# Side-chain chemistry at a minibinder interface with a Penicillium bHLH protein

The site considered here poses a problem of mixed chemistry. Its helices and loops present leucine, isoleucine and methionine alongside arginines and acidic residues, so a binder must cover greasy surface without stranding the charges beside it. The target is a bHLH domain-containing protein from Penicillium, possibly a single domain of it, and the binder is a two-helix miniprotein of 76 residues. All structures and changes in binding described here are computed, and none has been checked by measurement.

Target sequence: MRPIAIISDDHLEMLTRIRVRAASRAEARQRIFVQASFVMETLQGIMDQPYPHQLSIATLLQYTEQHMQDLLEEIGGLSVEEQHDSHIATAIWGETGESHED

Starting binder: MSKLEELEELKEDVEIAIMILRFAVSLVDKRIEKSEKGSPNHKWFLEYKKGLKDQIDKYKEILEILEEKIEEEEEQ

A model of the two together, with the target as the first chain:
């Protein structure tokens, strides 16, 4: 493999994506534990409150929705070594096959 | 780590997420059972339970995608 000073743009991009995937995997595992903690703390708080109906259900579900989004992106990222775009987000959200995400 | 091993770990994460949500649903059911029917709290817990169950269904869809990709990877 060539030194980094002469690595082609394709090789640099691949090395970058491998590093991002490794960090993303550790972060994804951490998010499972954070998700579990959030759900359990939310339920504990709800069980102790007289007025839980004032809480936003969308806000309480938001962390899990983000976790599912991150999972789909990670699954699509496992295909990045063979192609540049992920079609998995399109299958779930109905996109035309080009990313408009932010 | 191989692509197959990464897919298998993601599958485990999804299975854990489903288990957590199912436990949460069981706790919400107990709260619904104790709440006064017709009250704002009772309606809210029913809506929250529906939200949790919808998320379980979404995780099951992701699990199906992962299982398909694992099978494809194993055939190579």
């Amino acid at each position: 493999m060539r030194p980094i000073a002469i690595i082609s743009d394709d090789h640099l991009e691949m090395l970058t994506r491998i590093r991002v995937r490794a960090a993303s995997r550790a972060e994804a595992r951490q998010r499972i534990f954070v998700q579990a903690s959030f759900v359990m703390e939310t339920l504990q708080g709800i069980m102790d409150q007289p007025y839980p109906h004032q809480l936003s259900i969308a806000t309480l579900l938001q962390y899990t929705e983000q976790h599912m989004q991150d999972l789909l992106e990670e699954i699509g990222g496992l295909s990045v070594e063979e192609q540049h775009d992920s079609h998995i987000a399109t299958a779930i959200w109905g996109e035309t096959g080009e990313s408009h995400e932010d | 780590m191989s692509k197959l091993e990464e897919l298998e770990e993601l599958k485990e994460d999804v299975e854990i997420a489903i288990m957590i949500l199912r436990f949460a649903v069981s706790l919400v059911d107990k709260r619904i059972e104790k709440s006064e029917k017709g009250s704002p709290n009772h309606k809210w817990f029913l809506e929250y339970k529906k939200g949790l169950k919808d998320q379980i269904d979404k995780y099951k869809e992701i699990l199906e995608i992962l299982e398909e990709k694992i099978e494809e990877e194993e055939e190579q």

Each candidate is made from, and compared with, the best design so far, called the parent. Edits always refer to the binder, and the residues they contact belong to the target.

## Helix 1 and the target loop around Pro52

Candidate 1 combines E6L, L10A and W44F. Binder Glu6 rests on target Leu78 and Leu10 on Glu74, while Trp44 lies against Ile46, Pro52, His53, Leu55, Ile57 and Leu60 and hydrogen-bonds to the Leu55 backbone. Predicted binding is reduced, and the starting design remains the parent. The model cannot place this variant reliably, and no single edit can be blamed.

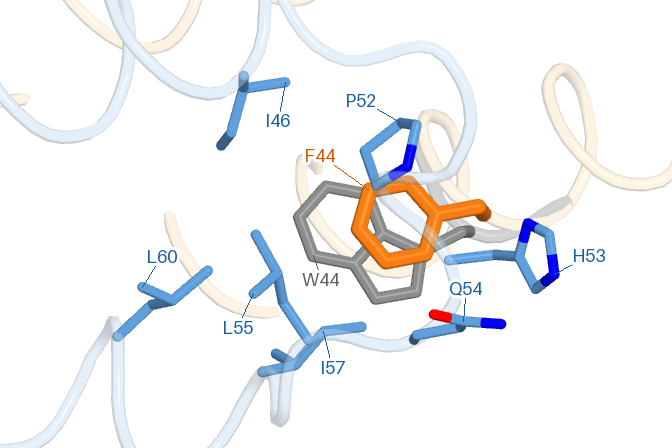
W44F is laid onto the parent's pose near target Pro52, His53 and Leu55, with the old side chain gray, the new one orange and target residues blue. Here and below, any dashes link polar atoms that lie close in one sampled model; a bond that most other predictions lack is treated as absent in the text.

Candidate 2 carries L10Q, A17V and L27M. Binder Leu10 touches target Glu74, Ala17 grazes Gln35, and Leu27 only brushes Leu43 and Met47. Predicted affinity is higher, and all three edits pass into the new parent. The binder settles into a shifted pose, with Gln10 on target Leu78, Val17 on Met68 and Leu72, and Met27 across Met40, Gln44 and Met47. Binder Ile20 and Leu21 also reach Met68. Fuller nonpolar coverage probably helps, although the edits cannot be separated.

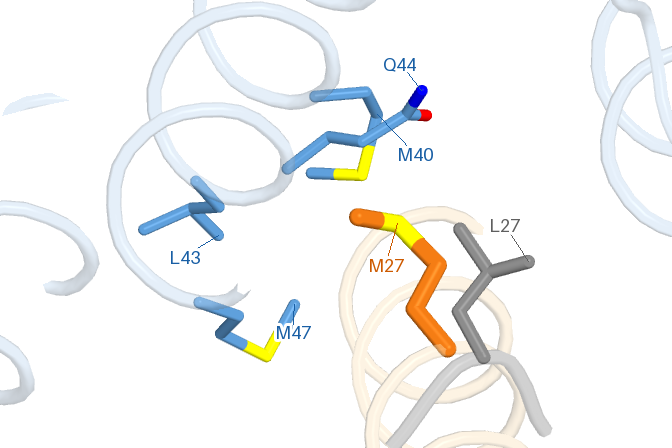
L27M is shown with target Met40, Leu43, Gln44 and Met47, the old binder laid onto the new pose.

Candidate 3 makes W44F alone. In the present pose, binder Trp44 hydrogen-bonds to the backbone of target Pro52 and Leu55 and packs against Pro52, His53, Ile57 and Leu60. The predicted effect is negative, so tryptophan stays. Phenylalanine still lies along the loop but loses Leu60 and the backbone bonds. The likely cause is that its smaller ring lacks the indole NH that can donate to a carbonyl.

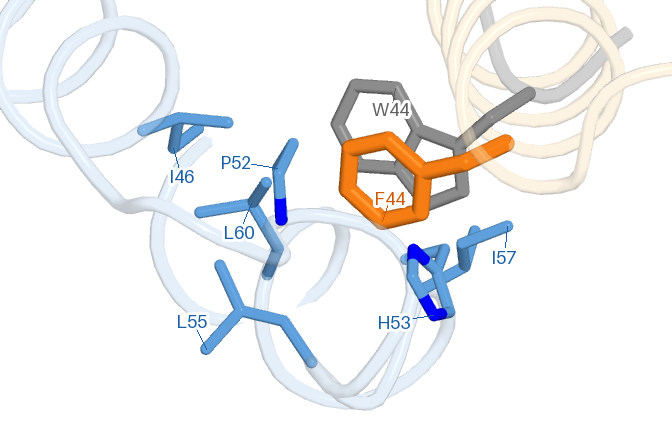
W44F is shown among target Pro52, His53, Leu55, Ile57 and Leu60.

Candidate 4 joins R31H, W44F and E72A. Binder Arg31 lies on target Met47 and forms a salt bridge with Asp48, Trp44 holds the loop, and Glu72 has no lasting contact. Predicted affinity is lower, and the set is discarded. His31 keeps Met47 and hydrogen-bonds to Gln44 and Asp48, while Ala72 stays clear of the target. Phe44 reaches Leu60 here but again lacks the backbone bonds. Since W44F is unfavorable alone, the result says little about histidine.

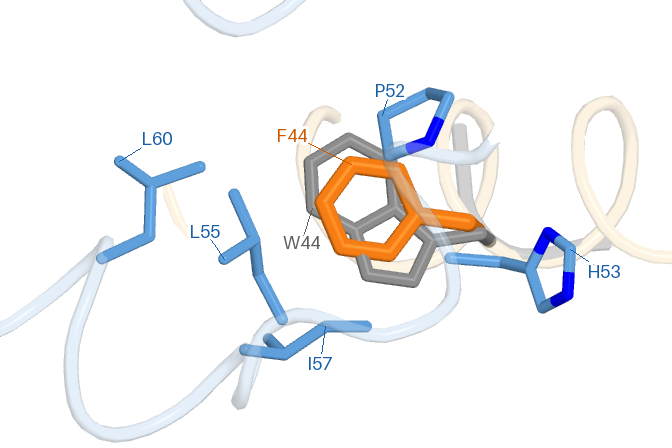
W44F is drawn beside target Pro52, His53, Ile57 and Leu60.

## The surfaces around target Glu65 and Arg29

Candidate 5 introduces F45P, L52F and Y59F. Binder Phe45 covers target Met47 and Pro52, Leu52 meets Leu61, and Tyr59 packs on Glu65 and Leu72 while hydrogen-bonding to Glu65. Predicted binding is greatly reduced, leaving the parent in place. No dependable complex emerges. Proline could disrupt helix 2, the ring at 52 could crowd the interface, and Phe59 lacks the hydroxyl, so any of them may contribute.

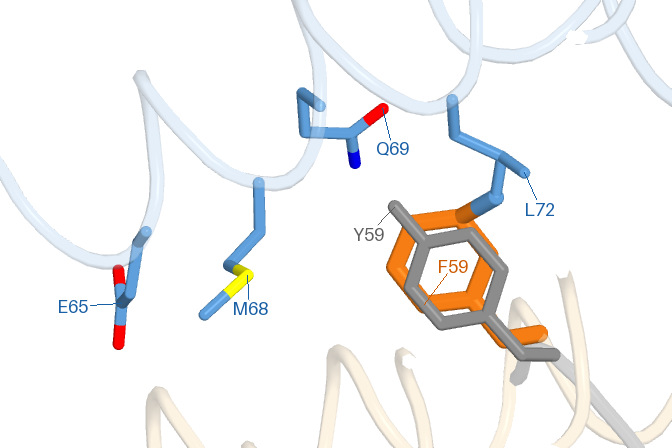
Y59F is shown with target Glu65, Met68, Gln69 and Leu72.

Candidate 6 alters helix 1 with D13Q, V14L and I16D. Binder Asp13 pairs with target Arg25 and Arg29, Val14 grazes Leu72, and Ile16 leans on Arg29. The predicted effect is negative, and none is kept. Gln13 touches Ile75, Leu14 packs on Leu72, and Asp16 bridges to Arg21 and Arg29 while touching Ile32. Other salt bridges appear too, yet they apparently fail to repay the loss of the original pairing and of some nonpolar packing.

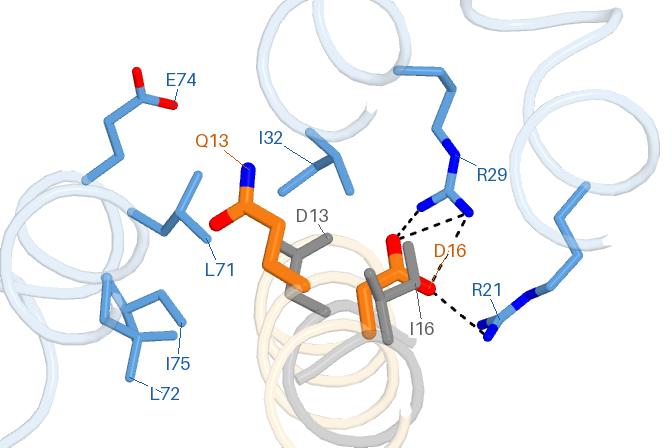
D13Q and I16D are shown with target Arg21, Arg29, Ile32 and Ile75.

Candidate 7 contains K30E, K58A and Y59L. Binder Lys30 has no steady partner, Lys58 forms a salt bridge with target Glu65 and bonds to the Ile92 backbone, and Tyr59 also engages Glu65. Predicted affinity is much lower, so the parent stands. The binder's position becomes uncertain. Removing both partners of the Glu65 carboxylate is a plausible cause, though neither removal is isolated.

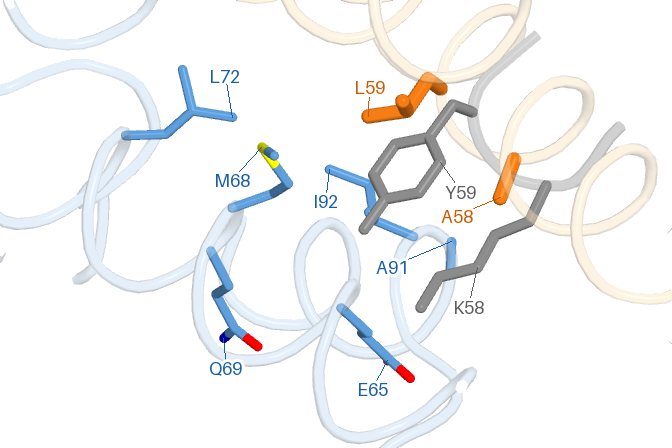
Y59L and K58A are shown with target Glu65, Leu72 and Ile92.

Candidate 8 is M19Q, at a binder methionine with no persistent target contact. Predicted binding is essentially unchanged, and the parent is retained. Glutamine merely brushes target Ile18, which suggests that this position lies at the margin of the interface.

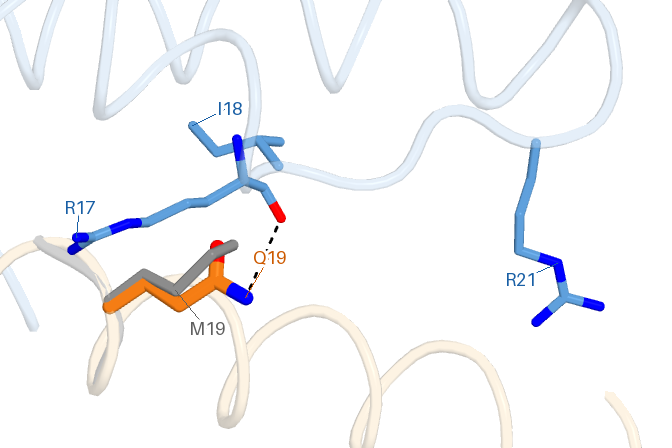
M19Q is shown near target Arg17, Ile18 and Arg21.

Candidate 9 makes Y59E, replacing the ring that bonds to target Glu65 and rests on Leu72. The predicted effect is strongly negative, and the edit is dropped. No reliable pose is found. Glutamate would remove the aromatic surface and put a negative charge beside Glu65, both probably costly.

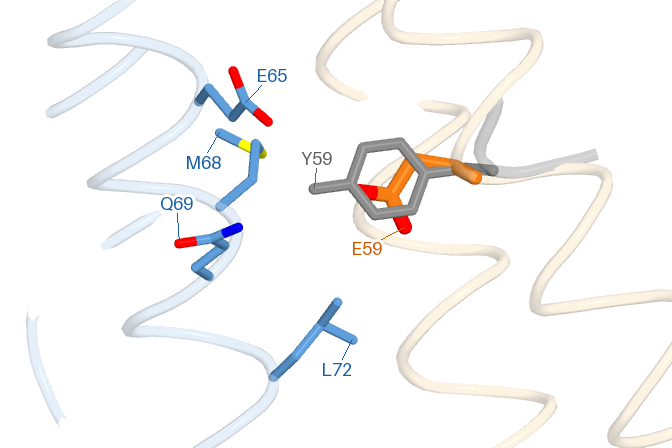
Y59E is drawn with target Glu65, Met68 and Leu72.

Candidate 10 puts Y59W at the same contact with target Glu65 and Leu72. Predicted affinity is lower, so tyrosine remains. Tryptophan keeps a hydrogen bond to Glu65 and packs on Met68, Leu72 and Ile92, but binder Lys58 loses its salt bridge to Glu65. The bulkier ring may disturb an arrangement in which tyrosine and lysine share that carboxylate.

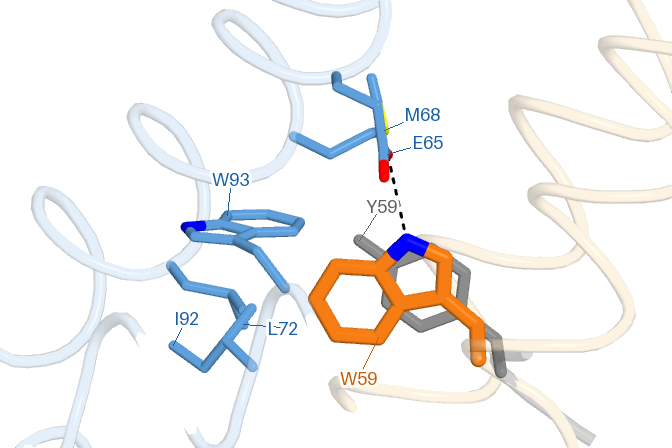
Y59W is shown with target Glu65, Met68, Leu72 and Ile92, the old binder laid onto the new pose.

## The target's methionines and the edge near Leu78

Candidate 11 combines F23G, R31H and Y48F. Binder Phe23 lies on target Met40, Arg31 contacts Met47 and Asp48, and Tyr48 sits among Met47, Ile57, Leu60 and Leu61. Predicted binding is improved, and this candidate becomes the parent. Gly23 hardly touches Met40, His31 keeps Met47 and hydrogen-bonds to Asp48, and Phe48 adds Leu43 to the tyrosine's contacts. A ring without a hydroxyl may suit this nonpolar pocket better, but the gain belongs to the set.

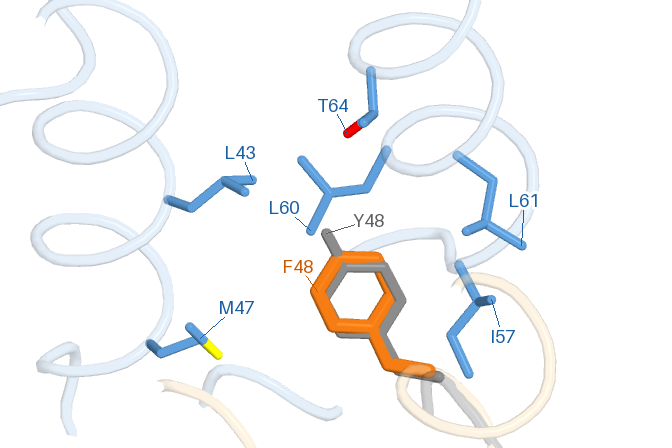
Y48F is shown among target Leu43, Met47, Ile57, Leu60 and Leu61.

Candidate 12 carries Q10L, V14M and K69V. Binder Gln10 now only grazes target Leu78, Val14 brushes Leu72 and Leu78, and Lys69 has no steady contact. The predicted effect is negative, and the parent is kept. The pose shifts and Met14 reaches Ile92, while Leu10 and Val69 find no lasting partner. These contacts do not clearly explain the loss.

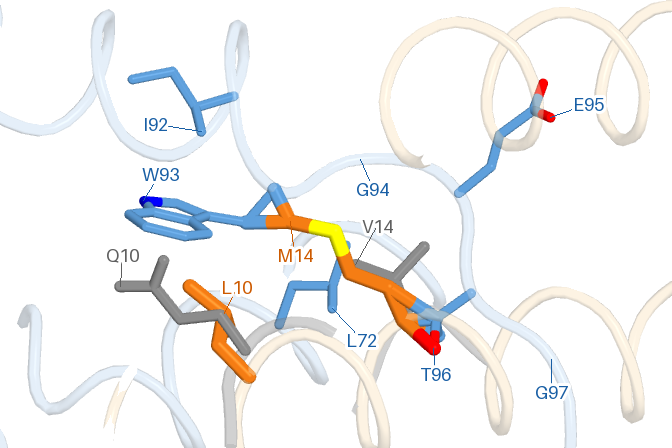
V14M and Q10L are shown with target Leu72, Ile92 and Trp93, the old binder laid onto the new pose.

Candidate 13 makes F45L, at the binder ring spanning target Met47 and Pro52. Predicted affinity is far lower, so phenylalanine stays. Leucine keeps Met47 but loses Pro52. Binder Asn41 and Trp44 also lose their bonds to the backbone of Pro50 and Pro52, respectively, and Phe48 leaves Met47. The ring at 45 therefore seems to seat a whole group of neighbors against the target.

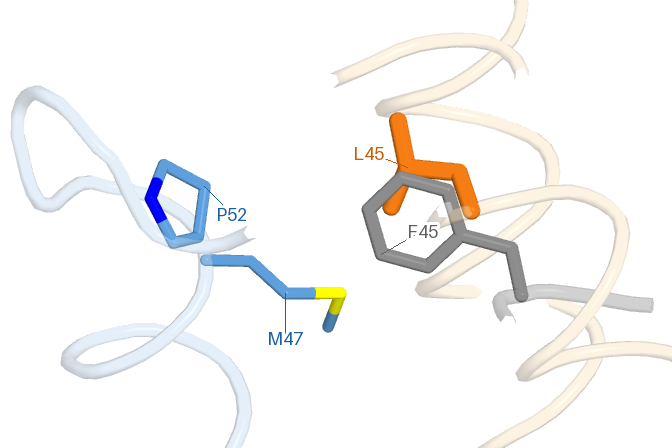
F45L is shown with target Met47 and Pro52.

Candidate 14 introduces Q10F, P40I and L52Q. Binder Gln10 is in light contact with target Leu78, Pro40 rests on His53, and Leu52 on Leu61. Predicted binding is sharply reduced, and the edits are set aside. The model gives no trustworthy placement. A polar amide facing Leu61 is one possible cause, as is losing proline near the start of helix 2.

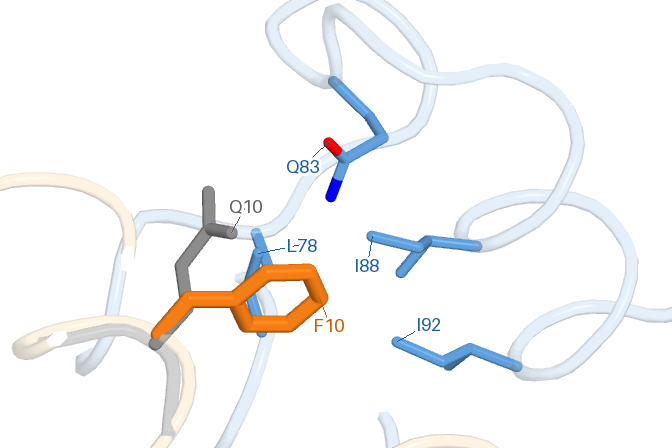
Q10F is laid onto the parent's pose near target Leu78, Gln83, Ile88 and Ile92.

Candidate 15 combines Q10L with G23F and H31R, the latter two restoring starting residues. Binder Gln10 and Gly23 skim target Leu78 and Met40, respectively, and His31 contacts Met47 and Asp48. The predicted effect is strongly negative, and the parent stands. The complex cannot be modelled with confidence, although Phe23 and Arg31 were accommodated earlier. An edit's effect may thus depend on its neighbors, but Q10L prevents a clean comparison.

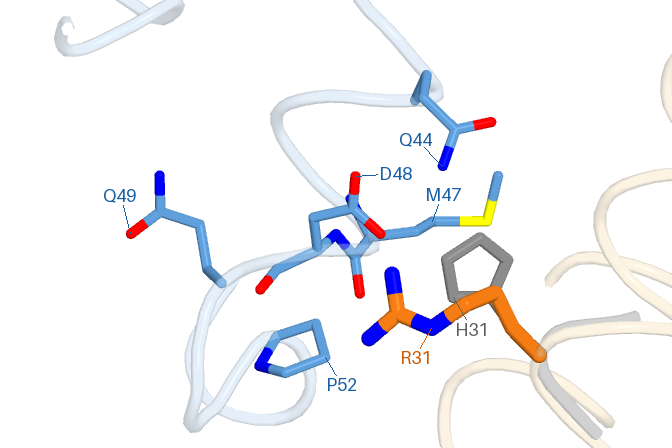
H31R is laid onto the parent's pose beside target Gln44, Met47 and Asp48.

Candidate 16 is A24I, at a binder alanine that scarcely reaches target Met40 and Leu43. Predicted affinity is higher, and the edit is carried forward. Isoleucine packs against both residues, probably filling nonpolar space that a methyl group leaves empty.

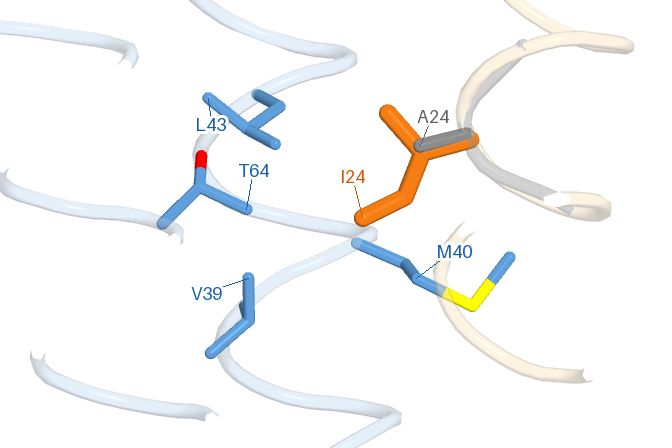
A24I is shown with target Val39, Met40, Leu43 and Thr64.

Candidate 17 contains E9N, Q10M and L21N. Binder Glu9 lies against target Arg25, Gln10 against Leu78, and Leu21 against Met68. Predicted binding is greatly reduced, and none is adopted. Asn9 still touches Arg25 and Met10 adds Ile88, but Asn21 almost loses Met68. Binder Gln55 also gives up its bond to the Leu61 backbone, and binder Glu6 lies near the like charge of target Glu82. Weaker cover of Met68 is a plausible part of the cost.

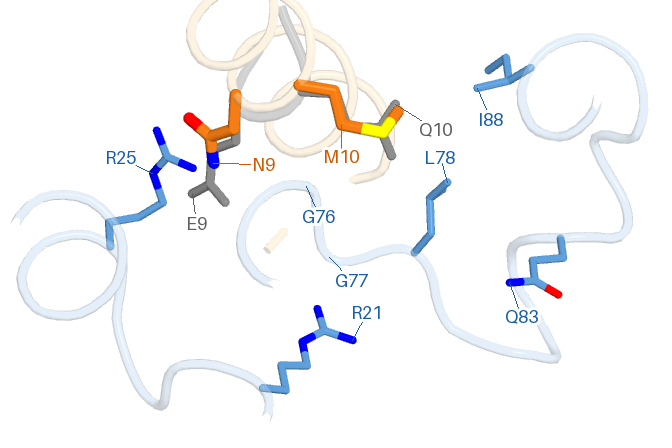
Q10M and E9N are shown with target Arg25, Leu78 and Ile88.

## What the target asks of a binder

The best design is candidate 16, which carries L10Q, A17V, F23G, A24I, L27M, R31H and Y48F. Its modelled interface is confident, and its predicted binding is greatly improved over the start.

Final binder: MSKLEELEEQKEDVEIVIMILRGIVSMVDKHIEKSEKGSPNHKWFLEFKKGLKDQIDKYKEILEILEEKIEEEEEQ

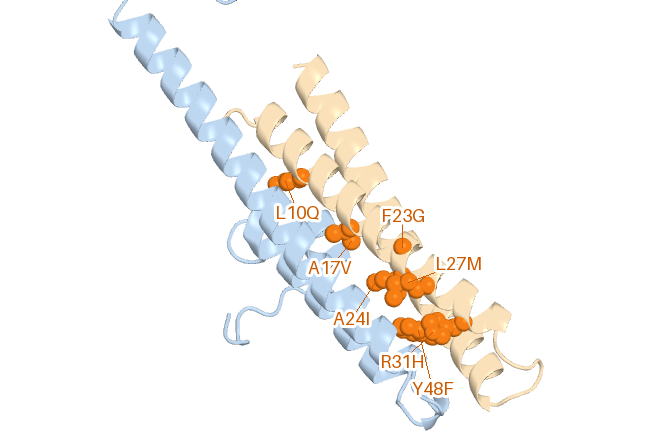
The whole final complex is shown with the target pale blue, the binder pale orange and side chains that differ from the start as orange spheres.

The predictions favor a nonpolar face on helix 1, with Val17, Ile20 and Leu21 against target Met68, and Ile24 and Met27 over Met40, Leu43 and Met47. Of these, only Ile24 is supported by an edit made alone. Gly23, His31 and Phe48 are favored as a set, with Phe48 and Leu52 covering target Leu61. Acidic binder residues at 12 and 13 complement target Arg25 and Arg29, while position 19 appears tolerant.

On helix 2, the predictions favor three particular aromatics: Trp44 to bond to the backbone of the target loop, Phe45 to span Met47 and Pro52, and Tyr59 to share Glu65 with binder Lys58. They disfavor smaller side chains at 44 and 45 and an acid or a bulkier ring at 59. Less certainly, since those edits came in groups, they also disfavor polar replacements for binder Leu21 and Leu52.